The starting design is a nanobody (VHH) set against a redox protein from Gammaproteobacteria, whose sequence here may be just one domain. Every structure below, and every gain or loss in binding, is a computed estimate rather than a measurement.

Target: MTRGAETTAKPIVFYDGSCPLCRREIGHYRRLDRACAVDWRDIHRNGAALDAAGITPDEAMRRLHALEAGGEISTGINAFLVIWRALPRYRWLAALIERCHLTRPLEWLYTRFAAWRYRRRCRTCCTAQPRQ

Starting nanobody: QVQLVESGGGLVQAGGSLRLSCAASGSGFSEKNIGWYRQAPGKQRELVAAISSRGDTLYADSVKGRFTLSRDNAKNTVYLQMNSLKPEDTAVYYCNVIGQFKYWGQGTQVTVSS

This is the structural model for those sequences.
């Protein structure tokens, strides 16, 4: 198949680089992203990109955010689906979740985990004032 | 609420440059984040670049370093300077307020010949 002239925008994933658990999980995905199919951006180093996308730093620390190629923002499990669809080894997982209609239950579980994680790990990011 | 009109498209040879304009009418333009999007035939619309009310910018990886987004709040206009154009940049280009996806203008056609 010869589609070599076409270029499309990658999804952008905004992750909390100050969170050790988030760093480990995102680090795992980044190592598997050998085709560079995702633009990985640490929210603490990419404040301008967050501002342009309309995402506040607090929102980005509470939940995973992904800016899809079409410009829509996905959060929570939907942001993970963006990642999993982009990674060949996880594509099957995304398909399974979508076909079995598991997005809602997983979003509910993720929301509880994300709230727990935010409360435990937001010592430097949540209490720090935005740097101007 | 805010009405946006795209202009500045055209036919250009590969390696060339174009400047697109997104002119706004109505109030509140200076407070809005504005994005440029493009849609090639048979493809979904995709975000190309965005600029915040504060002037912060975001570029898609495919256009980073080639496109420059700026805004002039006195003229209620956002400009997309497109340099080093490639045939794959051929698309209809749209501007819109970030987060508002109900209302799209006619767009402006950009065609890059090889």

Numbering is sequential along each chain, not an antibody scheme. The binder's CDR2 lies against a target helix: Ala50 packs on target Ala52, Ser52 hydrogen-bonds to target Asp51, Asp56 rests on target Ala48 and Asp51, and Leu58 on target Ile12 and Ala49. From CDR1, Asn33 hydrogen-bonds to the backbone of target Asp51 and Ala52.

In the binder's framework, Glu46 packs on target Ala9, Leu47 meets target Leu67 and the backbone of Ala69, and Asp61 forms a salt bridge with target Lys10. In CDR3, Phe101 packs on target Glu72. This design is the first running best.

## Round 1: Asp56Leu

Asp56Leu likely makes the nanobody a much looser binder than the running best, going by the prediction. Asp56 sits close to the like charge of target Asp51. Leucine removes that repulsion, yet the model finds no reliable placement for the variant. One inference is that a greasy side chain is a poor neighbour for the target's carboxylate.

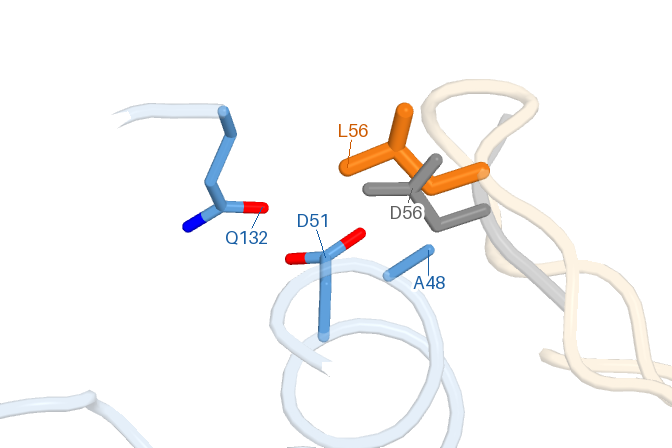
Asp56Leu near target Ala48, Asp51 and Gln132, with the old side chain gray, the new one orange and target residues blue. Throughout, dashed lines are the polar contacts of just the one model drawn; a bond that most other predictions lack is treated as absent in the text.

## Round 2: Gln100Ser

According to the prediction, Gln100Ser makes the binder worse at holding the target. Gln100, in CDR3, has no consistent target contact, yet with the shorter serine the binding mode becomes uncertain. The contacts don't explain this loss.

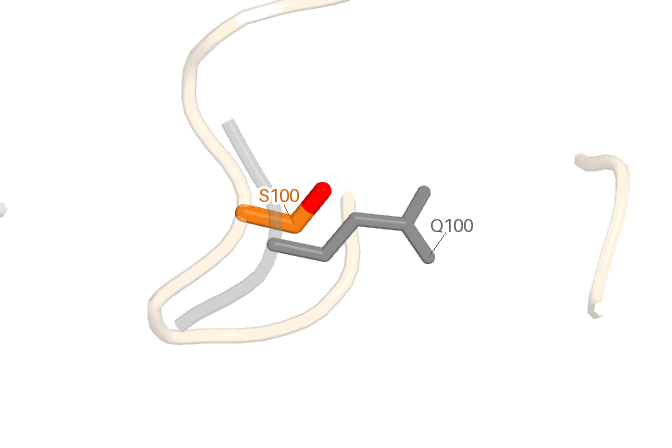
Gln100Ser, with no target residue close enough to draw.

## Round 3: Thr57Lys

Modelling Thr57Lys suggests poorer binding to the target. The binder's Thr57 only grazes target Ala48, Ala49 and Ala52, and the lysine variant has no dependable pose. A long, charged side chain may have little to gain beside these alanines.

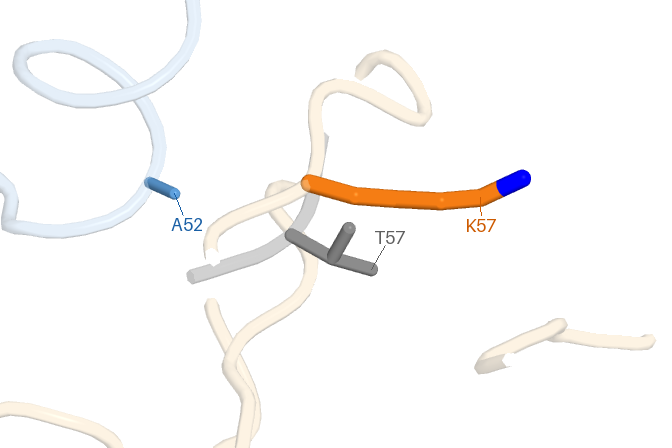
Thr57Lys beside target Ala52.

## Round 4: Arg54Leu/Thr57Phe

Carrying Arg54Leu/Thr57Phe, the binder is predicted to bind far worse than the running best. Its Arg54 brushes target Asp51 and Gln132, while Thr57 skims the helix. The pair removes a positive charge near an acid and adds hydrophobic bulk, and no convincing complex emerges. Either mutation could be responsible.

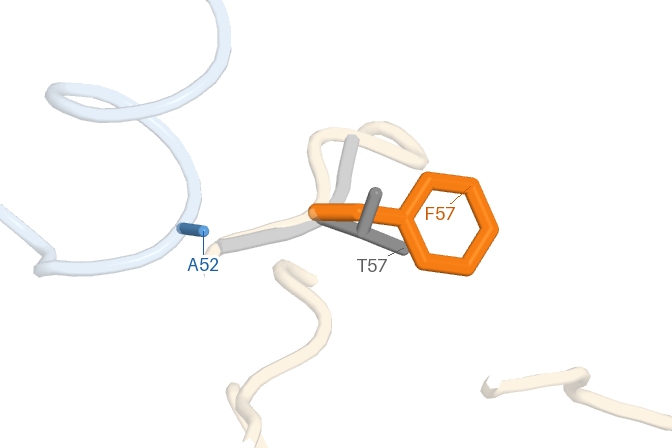
Thr57Phe near target Ala52, with the variant laid onto the earlier design's pose.

## Round 5: Asp56Tyr/Leu58Ile

Asp56Tyr/Leu58Ile is expected to make a much looser binder. Tyrosine puts a large ring where Asp56 meets target Ala48 and Asp51. Isoleucine moves the branch point of Leu58, which packs on target Ile12 and Ala49, nearer the backbone. The variant cannot be placed with confidence, and the two effects cannot be separated.

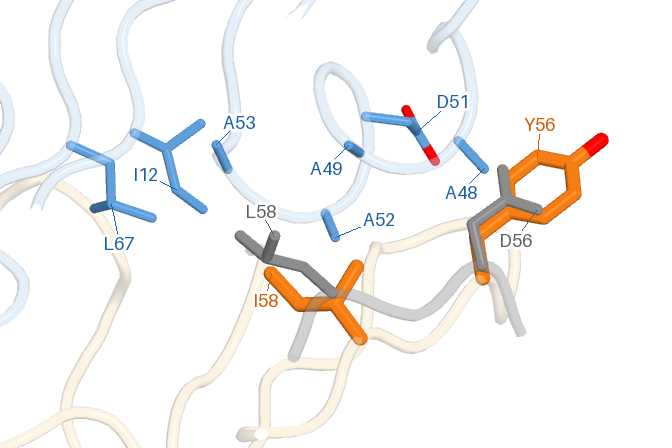
Asp56Tyr/Leu58Ile among target Ile12, Ala48, Ala49, Asp51, Ala52, Ala53 and Leu67.

## Round 6: Leu58Trp

By the prediction, Leu58Trp leaves the binder far worse at holding the target. Leucine makes a nonpolar contact with target Ile12 and Ala49, whereas tryptophan yields no trustworthy pose. Both are hydrophobic, so the problem is plausibly shape: a broad, rigid indole may not fit between the helix and the strand.

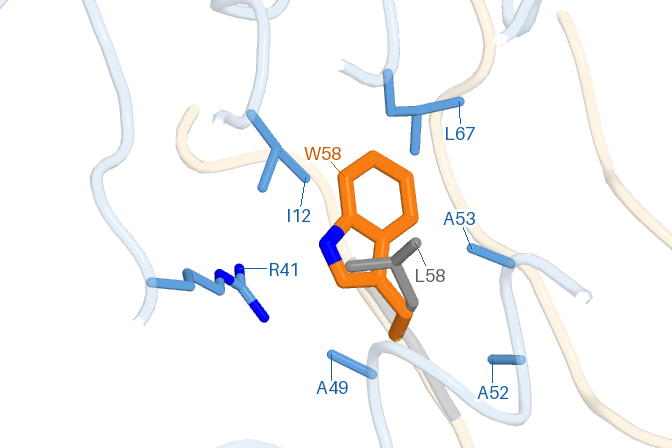
Leu58Trp laid onto the earlier design's pose, among target Ile12, Arg41, Ala49, Ala52, Ala53 and Leu67.

## Round 7: Asp56Glu/Thr57Ser

Modelling Asp56Glu/Thr57Ser suggests better binding to the target. The binder's Glu56 still packs on target Ala48 and Asp51, but the close approach of like charges is gone. Ser57 lightly touches target Ala48 and Ala52, and the unmutated Arg54 gains a salt bridge with target Asp51.

The extra methylene of glutamate may let its charge move away from the target's acid, though neither mutation can be credited alone. Both are carried forward in the new running best.

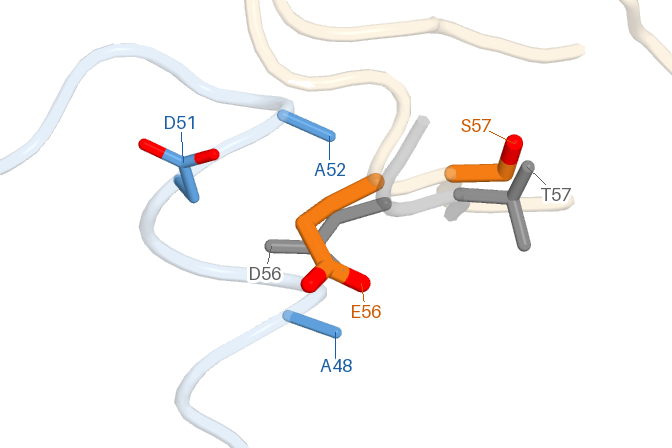
Asp56Glu/Thr57Ser beside target Ala48, Asp51 and Ala52.

## Round 8: Arg54Lys/Ser57Leu

With Arg54Lys/Ser57Leu, the binder is computed to bind far worse than the running best. Lysine keeps the charge but lacks the flat guanidinium group with which Arg54 pairs with target Asp51. Leucine adds bulk where Ser57 just skims the helix. Either could account for the lack of a settled pose.

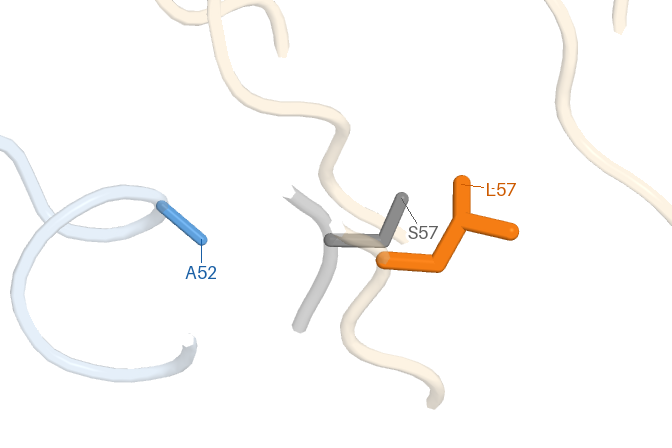
Ser57Leu beside target Ala52.

## Round 9: Ser52Arg/Glu56Lys

Ser52Arg/Glu56Lys likely gives a much looser binder, according to the model. Both binder positions contact target Asp51, Ser52 through a hydrogen bond, and the variant has no reliable placement. Positive charge looks complementary here, but two long side chains, with Arg54 already present, may crowd the site.

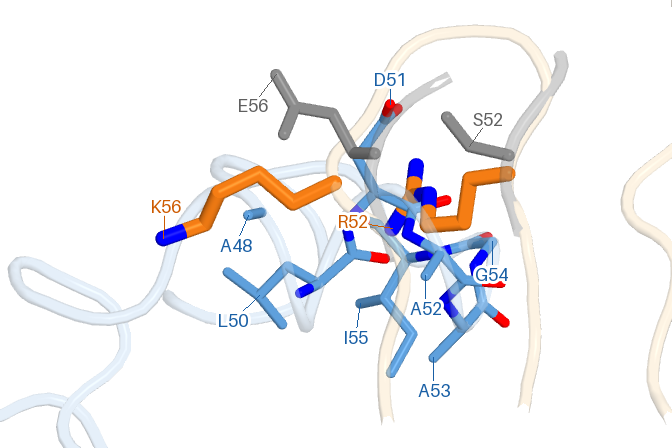
Ser52Arg/Glu56Lys laid onto the earlier design's pose, near target Ala48, Leu50, Asp51, Ala52, Ala53, Gly54 and Ile55.

## Round 10: Ser52His

The prediction has Ser52His making the binder far worse at holding the target. Serine both packs against target Asp51 and hydrogen-bonds to it. Histidine can donate a hydrogen bond too, but leaves the complex ill-defined. This position probably has room only for something small, which also fits the arginine variant.

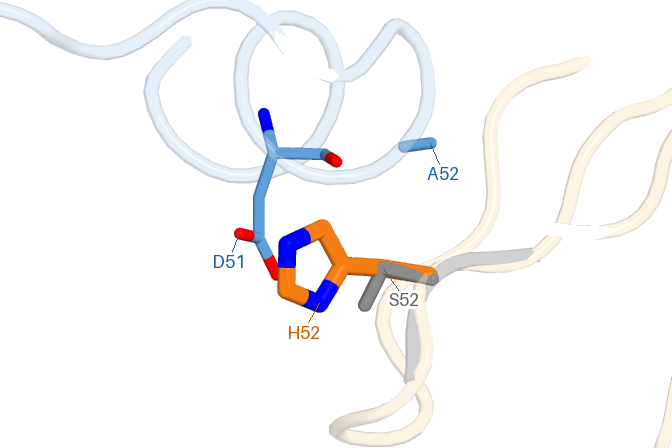
Ser52His laid onto the earlier design's pose, beside target Asp51 and Ala52.

## Round 11: Arg54Gly

Modelling Arg54Gly suggests much poorer binding. Glycine removes the side chain that forms the salt bridge with target Asp51, and no credible pose remains. As a single mutation, this supports a real role for the binder's Arg54, though added loop flexibility could contribute.

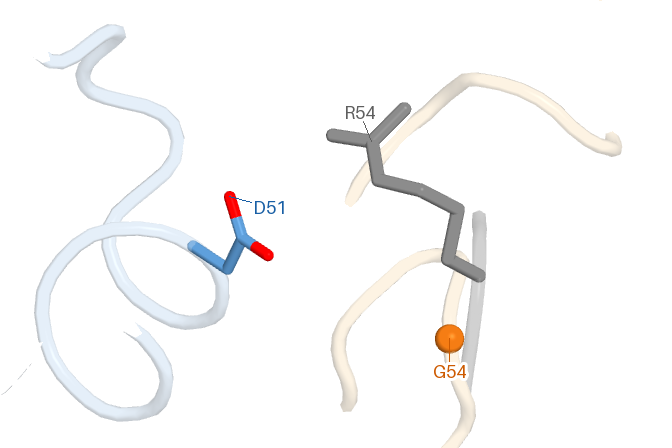
Arg54Gly beside target Asp51.

## Round 12: Leu58Ile/Ile98Leu

Carrying Leu58Ile/Ile98Leu, the binder is expected to bind far worse than the running best. Leu58 packs on target Ile12 and Ala49, while Ile98 in CDR3 only brushes target Ala52 and Ala53. These swaps change shape without changing size, yet the pose becomes uncertain. Leu58Ile has now appeared in two large predicted losses, but never alone.

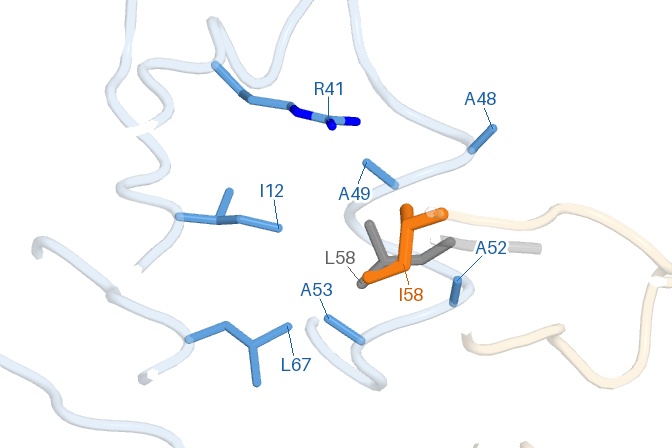
Leu58Ile among target Ile12, Arg41, Ala48, Ala49, Ala52, Ala53 and Leu67.

## Round 13: Phe101Val

Phe101Val is predicted to make a looser binder than the running best. There, the binder's Phe101 lies on target Gly71 and Glu72, while valine makes only a glancing contact with Glu72. Glycine leaves a strand's backbone exposed for a flat ring to cover, and valine seems too short to do so.

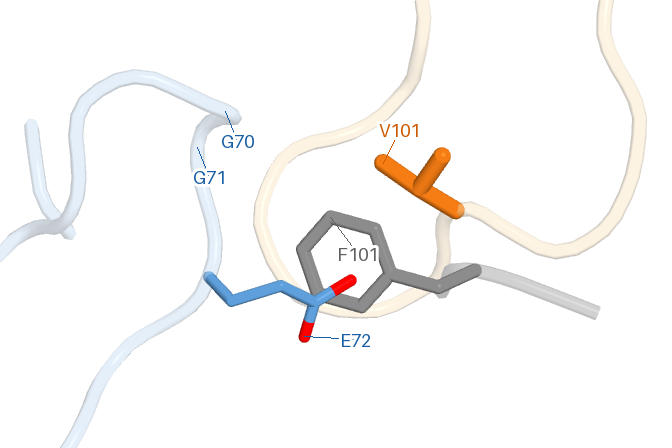
Phe101Val near target Gly70, Gly71 and Glu72.

## Round 14: Phe101Trp

According to the prediction, Phe101Trp makes the binder far worse at holding the target. A larger ring replaces the one on target Gly71 and Glu72, and the model cannot place the variant securely. That leaves no new contacts to explain the loss.

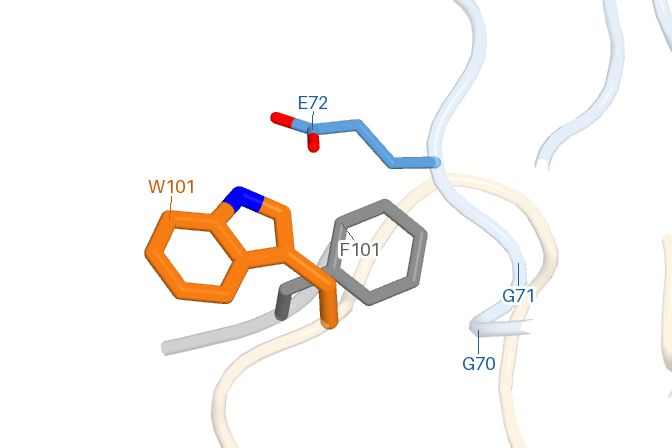
Phe101Trp near target Gly70, Gly71 and Glu72.

## Round 15: Phe101Arg

Modelling Phe101Arg suggests poorer binding. Arginine packs on target Glu72 and forms a salt bridge with it, but gives up the contact with target Gly71. The ion pair apparently does not repay the lost ring packing, perhaps because surface charges are already well served by water.

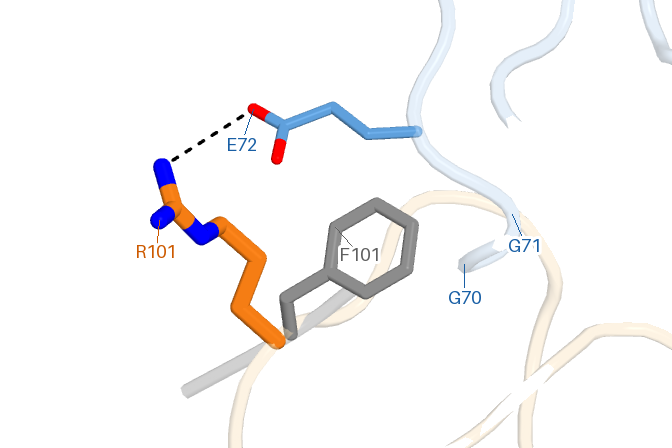
Phe101Arg near target Gly70, Gly71 and Glu72.

## Round 16: Glu56Asn

With Glu56Asn, the binder is predicted to bind better than the running best. Asparagine keeps the packing on target Ala48 and Asp51 and adds a hydrogen bond to Asp51. The likely reason is that a neutral amide can donate to the carboxylate, whereas an acid repels it and leucine offers it no partner. Asn56 joins Ser57 in the new running best.

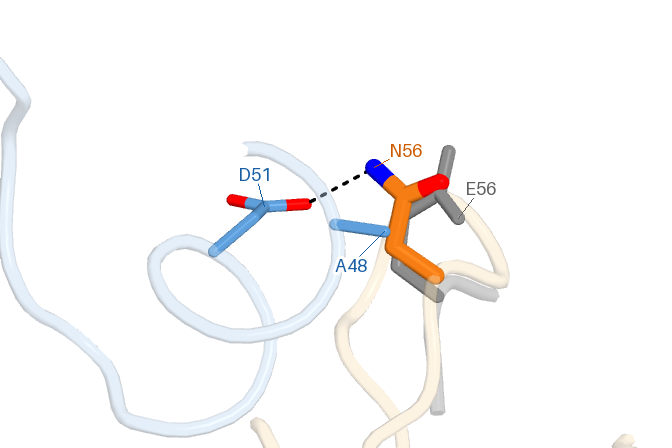
Glu56Asn beside target Ala48 and Asp51.

## Round 17: Phe101Trp with Asn56

On this background, Phe101Trp likely makes a looser binder than the running best, by the model's estimate. This time tryptophan packs on target Gly71 and Glu72, as phenylalanine does, and the binder's Glu46 gains a hydrogen bond to the backbone of target Ala9. These contacts don't account for the drop, but its direction agrees with round 14.

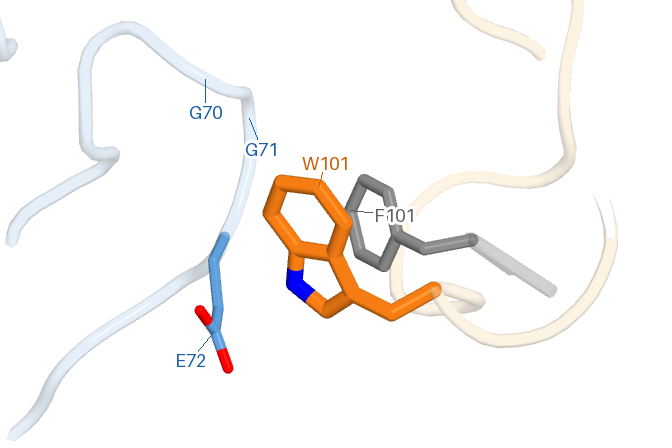
Phe101Trp near target Gly70, Gly71 and Glu72.

## The overall best design

The best design comes from round 16 and differs from the start by Asp56Asn/Thr57Ser. Its predicted binding is far better than the starting design's, although confidence in the modelled interface is only moderate.

Final nanobody: QVQLVESGGGLVQAGGSLRLSCAASGSGFSEKNIGWYRQAPGKQRELVAAISSRGNSLYADSVKGRFTLSRDNAKNTVYLQMNSLKPEDTAVYYCNVIGQFKYWGQGTQVTVSS

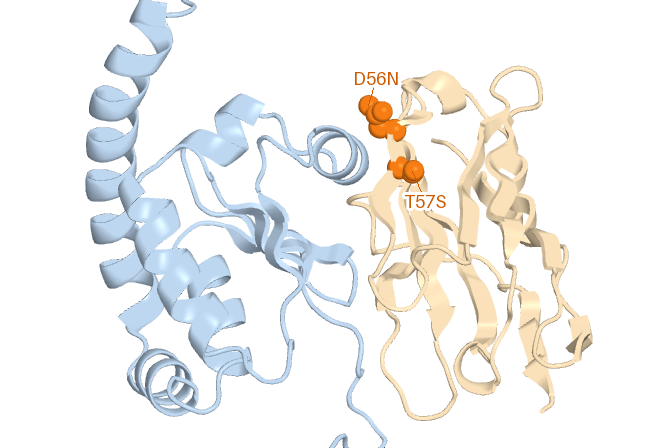
The whole final complex, target pale blue and binder pale orange, with the side chains that differ from the start as orange spheres.

## What this target wants

The predictions favor a binder organized around target Asp51: a small hydrogen-bonding serine at 52, arginine at 54 for the salt bridge, and a compact, neutral donor at 56, where asparagine does best. They lean toward a small residue at binder position 57, though serine is never tested alone.

For packing, they favor the binder's Leu58 against target Ala49 and Phe101 across target Gly71 and Glu72. Gln100 is worth keeping, for reasons the contacts don't show. The binder's Asn33, Glu46, Leu47, Ala50 and Asp61 also carry the modelled interface, but are never varied.

The predictions argue against an acid or a greasy side chain at binder position 56, extra bulk at 52, 57 or 58, removing Arg54, and trading the Phe101 ring for something smaller, larger or charged.